Student: The target is barstar, the barnase inhibitor, from Kribbella: MSYELVFWQQSASQTLDPESIYQELMDERGSVPGLNDIPVDAFLDALVASFPGASREANGASEWLTWVSPTQRAGLEVTWSRHHLRADCRGMSGDNMNRIVNVAIGLGCPLYDPQVGERFAFDGH

The starting minibinder is: MEKLKLKDKNGKVVLEFEYEPGKDVDEEEARKIIKGIYKKMEELGIPITDEVKRLFEEEMGIDELIQILLPLQILENLMKKGMKPVN

Computed backbone of the complex, before any changes:
């Protein structure tokens, strides 16, 4: 069972709907006009702190963060750009996913949930 | 493919899902997940109608029930933090 969480920060001038921004991020390797740079290193550090045993992996120019639960029944794969972070959650509980969401909110990166097609933010973010 | 809309006390749609009617359900595992869904619906003020009970208990598979429970858990967390849907 997989669940995708996507996080970005946008300027008040951004007028595209969240689904359009999401599609552009997936197509453009994470650069969309009207989005702010996110604090990727701080985000990754907080995720590693929240999921002990997470490790950064690389293959050529590609880099990602992985975590597997102690029972190996749950997993997390994280990819990012200057404009977004994407968490691919496999077999994770709502509590674990909310740990990711809470890290993102604390760093000013509201959630877009593509499964329900909704972005959750304060106005203009 | 059919749609399920969860509404608050005022009739406002808070979440919407797609599902396939008539899927078989593992009774024991599904019951645990459904109990979790009911708990979150109660905490969010979403009425648990007889139609909703029938759909969860008779029509939905484990994967669909999890796809309902997880966004309810996330929504509860987001609302506690003052976040709201924006489109």

Tutor: Every structure and outcome we discuss comes from prediction rather than measurement.

Student: Could the binder substitutions p.Pro71Ala and p.Lys84Leu weaken the interaction?

Tutor: Unlikely; they are predicted to strengthen it, and this mutant becomes the working design. Pro71, in the binder's third helix, rests against target Tyr3 and Val116, which alanine only grazes, but binder Phe17 now reaches target Val116 and binder Gln67 reaches target Gln115. Removing proline may relax the helix. In the binder's terminal loop, Leu84 gives up a salt bridge to target Asp123 but keeps the backbone hydrogen bond to Ala121. Neither substitution can be credited alone.

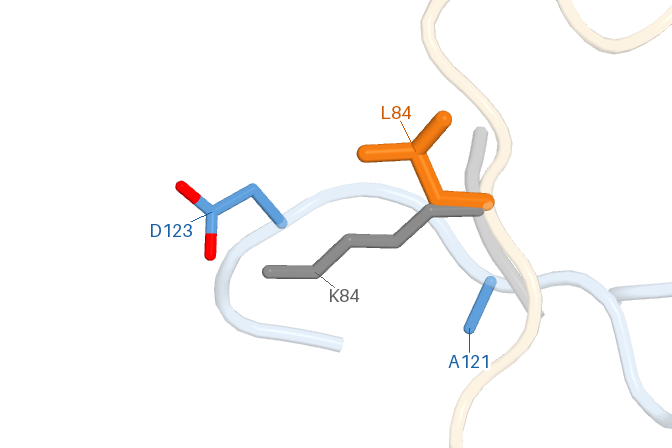
p.Lys84Leu beside target Ala121 and Asp123, with the old side chain gray, the new one orange and target residues blue. The close-ups each come from a single predicted structure, whose polar contacts are dashed; the discussion ignores those that don't recur across predictions.

Student: What is the net effect of p.Gln73Ser with p.Leu84Lys?

Tutor: Essentially none is predicted, so the working design stays. Serine loses glutamine's contact with target Gly94, and the restored lysine forms no salt bridge here. Both positions keep their backbone hydrogen bonds, to target Asn98 and Ala121 respectively, which may explain the tolerance.

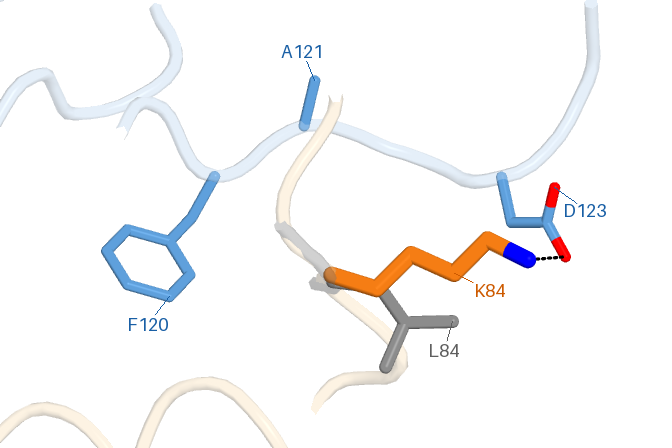
p.Leu84Lys near target Phe120, Ala121 and Asp123.

Student: True or false: with p.Phe17Met, p.Leu70Lys, p.Ile74Trp and p.Leu78Asp, the binder no longer binds as well.

Tutor: True; predicted binding is far worse, with no reliable placement on the target. In the working design, Phe17 meets target Val116, while helix residues Leu70, Ile74 and Leu78 cover target Tyr3, Met97 and Phe120. Two charges and a bulky ring probably suit that hydrophobic surface poorly.

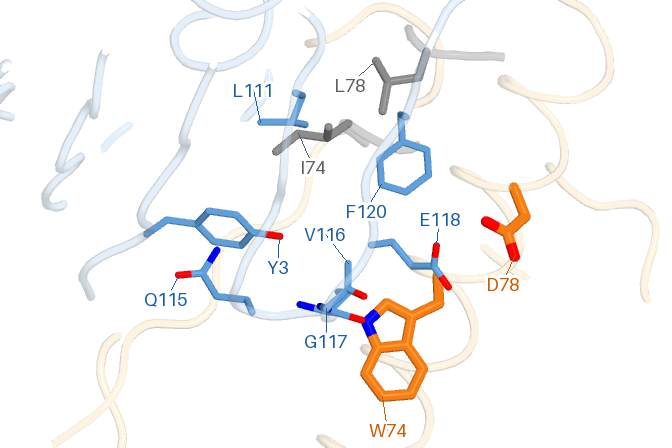
p.Ile74Trp and p.Leu78Asp laid onto the working design's pose, near target Tyr3, Leu111 and Phe120.

Student: Does the binder attach better after p.Asp63Asn, p.Ile74Met, p.Asn77Met and p.Lys81His?

Tutor: No, it is expected to attach far less well, and its new contacts are uncertain. Beforehand, binder Asp63 skims target Met1, Ile74 sits against target Tyr3, and Lys81 against target Asn102. Binder Asn77 hydrogen-bonds to target Asn98 and Asn102. Methionine cannot replace those amide bonds, which is one plausible cause.

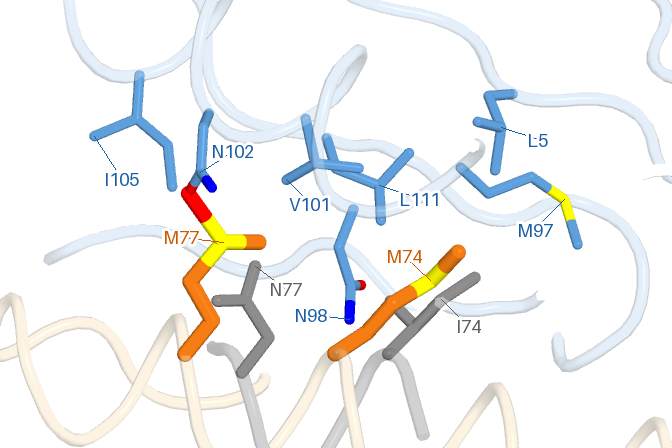
p.Ile74Met and p.Asn77Met near target Met97, Asn98, Val101 and Asn102.

Student: Is binding worse or better with p.Gln67Asp, p.Leu70Tyr, p.Leu84Lys and p.Pro85Lys?

Tutor: Worse, by prediction. Binder Tyr70 adds a hydrogen bond to the backbone of target Met92, and Lys84 and Lys85 form salt bridges with target Asp123 and Glu118. However, the shorter Asp67 loses target Met1 and Gln115, and binder Met83 leaves target Phe120. Salt bridges exposed to water often contribute little, so they may not repay the lost packing.

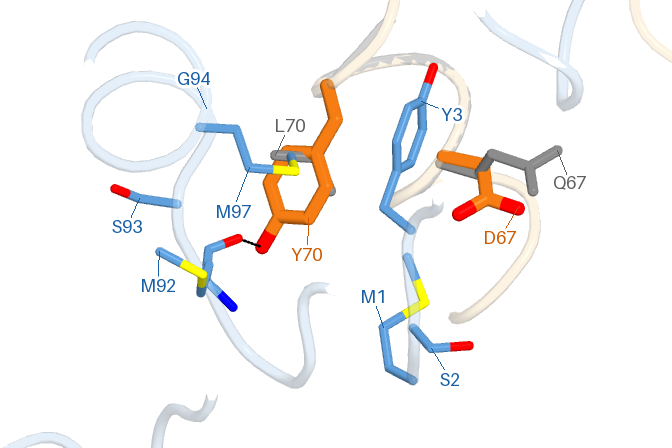
p.Leu70Tyr and p.Gln67Asp near target Met1, Tyr3, Met92 and Met97.

Student: Could p.Gln67Val, p.Gln73Leu, p.Asn77Lys and p.Lys81Gln weaken the interaction?

Tutor: Yes, a large weakening is predicted, and no convincing complex emerges. These third-helix positions normally touch target residues including Tyr3, Gly94, Asn98 and Asn102. Lysine may fail to reproduce binder Asn77's hydrogen bonds, and valine favors helices less than glutamine does, but the effects cannot be separated.

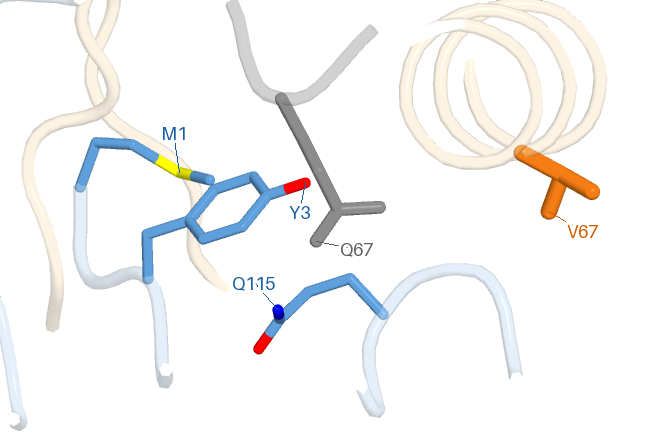
p.Gln67Val overlaid on the working design's pose, beside target Met1, Tyr3 and Gln115.

Student: What is the net effect of p.Asn77Tyr with p.Val86Gln?

Tutor: A net loss in predicted binding. Binder Tyr77 reaches target Val101 and still hydrogen-bonds to Asn102, but no longer to Asn98, while binder Lys81 loses target Asn102. In the loop, Gln86 keeps the backbone pairing with target Arg119 and adds a hydrogen bond to it. The compact Asn77 may simply fit the target's two asparagines better than a ring does.

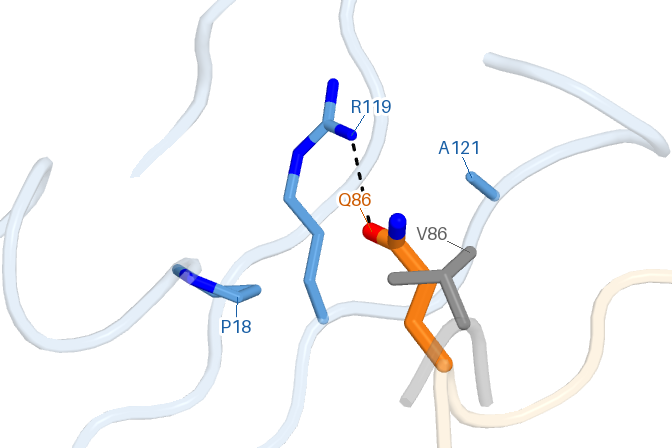
p.Val86Gln near target Pro18, Arg119 and Ala121.

Student: True or false: p.Ile66Met, p.Gln67Phe, p.Asn77Tyr and p.Met83Ser leave the binder binding less well.

Tutor: True, and the computed loss is large. Binder Met66 keeps target Met1 and Phe67 adds target Ser2, but Tyr77 again lacks the hydrogen bond to target Asn98. In the loop, Ser83 gives up methionine's contacts with target Ile105, Pro110 and Ala121. A small polar residue probably leaves that hydrophobic patch underfilled.

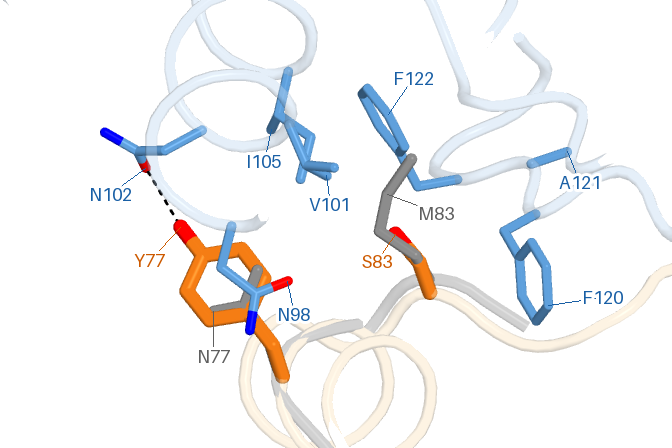
p.Met83Ser and p.Asn77Tyr near target Asn98, Asn102, Ile105 and Phe120.

Student: Does the binder attach better after p.Leu44Val, p.Leu55Ile, p.Gln73Ser and p.Lys81Asn?

Tutor: Yes, it is predicted to, and all four enter the working design. Binder Asn81 lies against target Ile105, whereas lysine met Asn102, and Ser73 keeps its backbone bond to target Asn98. Binder Leu70 gains target Ser93, and binder Leu78 gains target Leu111. Val44 and Ile55, in the binder's first and second helices, make no lasting target contact. The third helix may settle more snugly, though no single cause is isolated.

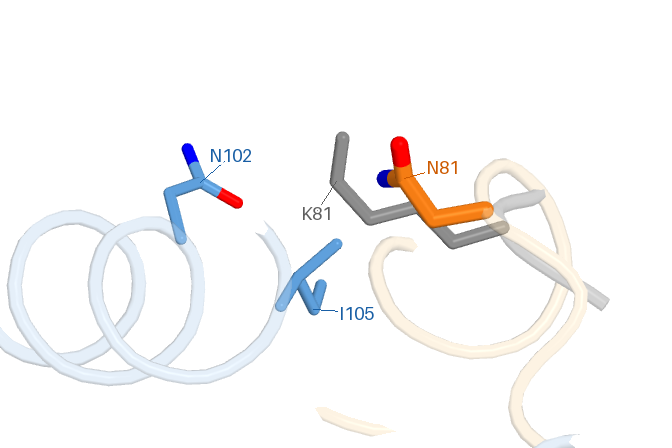
p.Lys81Asn beside target Asn102 and Ile105.

Student: Is binding worse or better with p.Gln67Met, p.Ser73Leu, p.Ile74Met and p.Asn77Gln?

Tutor: Far worse in the prediction, which finds no dependable binding arrangement. The substitutions put at risk binder Ile74's fit against target Tyr3 and Met97, and binder Asn77's hydrogen bonds. Glutamine retains the amide but extends it by a carbon, so reach may matter as well as chemistry.

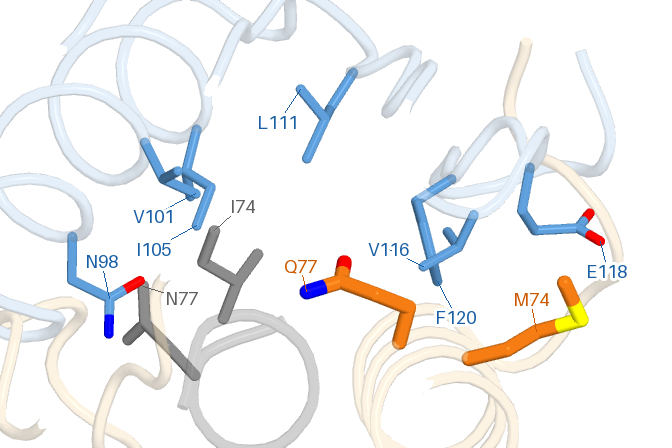
p.Ile74Met and p.Asn77Gln laid onto the working design's pose, near target Asn98, Val101 and Leu111.

Student: Could p.Gly36Ala and p.Leu69Val weaken the interaction?

Tutor: Unlikely; it is expected to stay similar, and neither is carried forward. These positions, in the binder's first and third helices, have no persistent target contact before or after, so modest changes there seem tolerated.

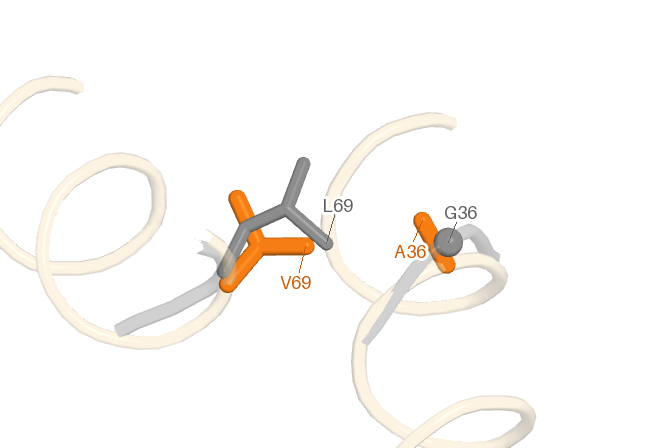
p.Gly36Ala and p.Leu69Val, with no target residue close enough to draw.

Student: What is the net effect of p.Glu16Leu, p.Leu70Lys, p.Asn77Ser and p.Gly82Ser?

Tutor: A large predicted loss, leaving the binder's position unresolved. Binder Glu16 and Gly82 only brush the target, whereas Leu70 nestles against target Tyr3, Ser93 and Met97. Lysine brings a charge to that largely nonpolar site, and Ser77 is probably too short to bridge the target's asparagines.

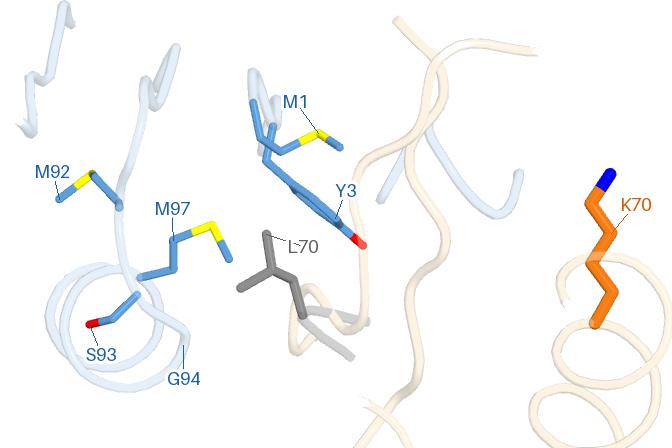
p.Leu70Lys overlaid on the working design's pose, near target Tyr3, Ser93 and Met97.

Student: True or false: with p.Ala30Arg and p.Glu42Lys, the binder no longer binds as well.

Tutor: True, it is modelled as binding less well. Neither first-helix position holds a target contact before or after, and binder Met83 even gains target Leu111. The contacts do not explain this result.

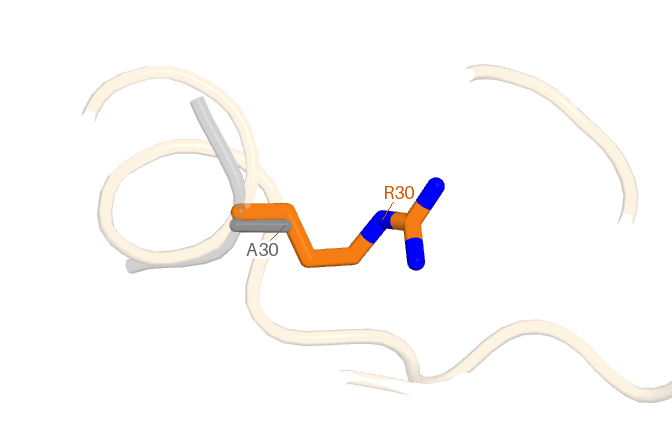
p.Ala30Arg, with no target residue near enough to show.

Student: Does the binder attach better after p.Leu15Trp and p.Ser73Leu?

Tutor: No, predicted attachment is about as before, so the working design stands. Binder strand positions 15 and 17 both lose target Val116, while binder Met1 and Glu2 pick up target Gly91, perhaps compensating. Leu73 keeps the hydrogen bond to target Asn98, which uses the binder's backbone.

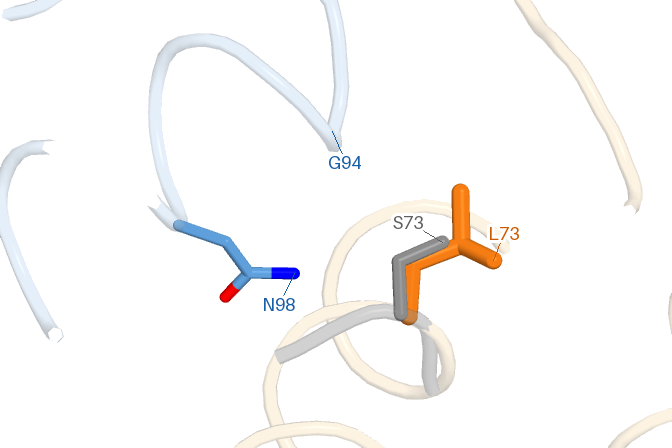
p.Ser73Leu beside target Gly94 and Asn98.

Student: Is binding worse or better with p.Ser73Gln and p.Leu78Tyr?

Tutor: Much worse, as computed. Binder Tyr78 retains leucine's contacts with target Val101, Leu111 and Phe120, adding Ile105 and a hydrogen bond to Leu111's backbone. Yet binder Met83 loses target Pro110 and Phe120. Gln73, which regains target Gly94, is tolerated in earlier designs, so crowding by tyrosine is the likelier explanation.

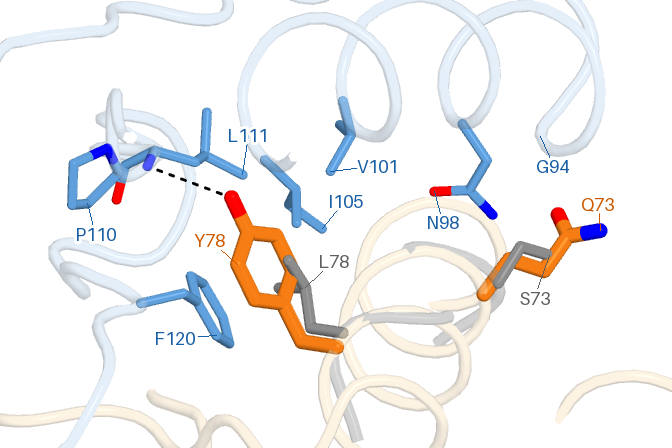
p.Leu78Tyr and p.Ser73Gln near target Gly94, Ile105, Leu111 and Phe120.

Student: Could p.Phe17Glu, p.Ile74Val, p.Leu84Phe and p.Pro85Ile weaken the interaction?

Tutor: Yes, they are predicted to weaken it greatly. Binder Glu17 loses the ring's contact with target Val116, and the smaller Val74 leaves target Tyr3 and only skims Met97. Both loop substitutions preserve their contacts, with Phe84 adding target Asp123, which points toward lost hydrophobic packing at binder positions 17 and 74.

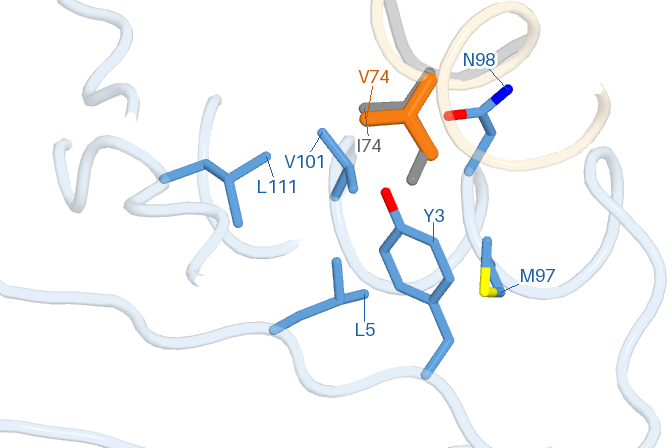
p.Ile74Val near target Tyr3, Met97, Val101 and Leu111.

Student: What is the net effect of p.Phe17Trp, p.Asp63His, p.Ile74Leu and p.Val86Tyr?

Tutor: A net loss is predicted. The first three keep their target partners. Binder Tyr86 still pairs with the backbone of target Arg119, but loses valine's packing against it and a backbone hydrogen bond to target Glu118. Binder Met83 also loses target Pro110, so the larger ring may be shifting the loop.

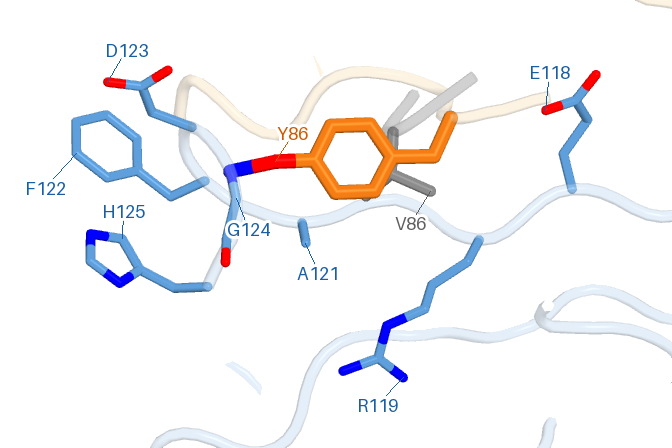
p.Val86Tyr near target Glu118, Arg119 and Gly124.

Student: Which design is best overall?

Tutor: The one carrying p.Leu44Val, p.Leu55Ile, p.Pro71Ala, p.Gln73Ser, p.Lys81Asn and p.Lys84Leu. Its interface is modelled with confidence, and its predicted binding is far better than the starting design's.

Its sequence is: MEKLKLKDKNGKVVLEFEYEPGKDVDEEEARKIIKGIYKKMEEVGIPITDEVKRIFEEEMGIDELIQILLALSILENLMKNGMLPVN

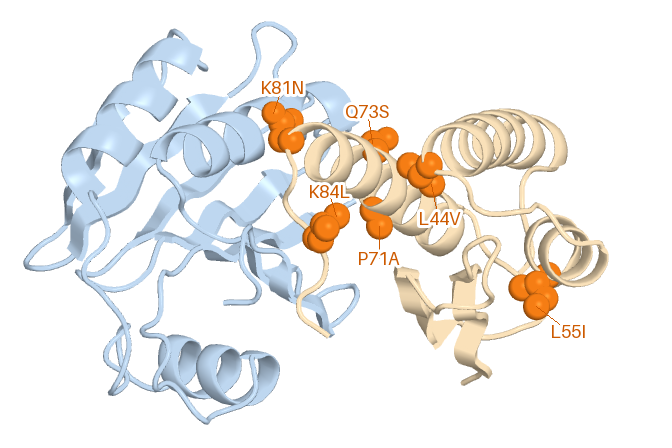
The whole final complex, with the target pale blue, the binder pale orange and side chains that differ from the start as orange spheres.

Student: What does this target want from a binder?

Tutor: The predictions favor a helix with a closely fitted aliphatic face: Leu70 and Ile74 against target Tyr3 and Met97, and Leu78 against target Val101, Leu111 and Phe120. Beside them, they favor the short amide of Asn77, bonded to target Asn98 and Asn102. Every mutant replacing one of these four fares worse, although always alongside other substitutions.

They also favor a loop that lays Met83 across target Ile105, Pro110 and Phe120, while the backbones of binder Leu84 and Val86 pair with target Ala121 and Arg119. Binder Leu15 and Phe17 add hydrophobic cover for target Val116. Binder Ala71 and Asn81 each accompany a gain, and position 73 accepts glutamine, serine or leucine.

The predictions argue against putting charges on the hydrophobic face, shrinking binder Ile74 or Met83, and placing large rings at binder positions 70, 74, 77, 78 or 86. They favor preserving the existing fit over adding a hydrogen bond or salt bridge that disturbs it.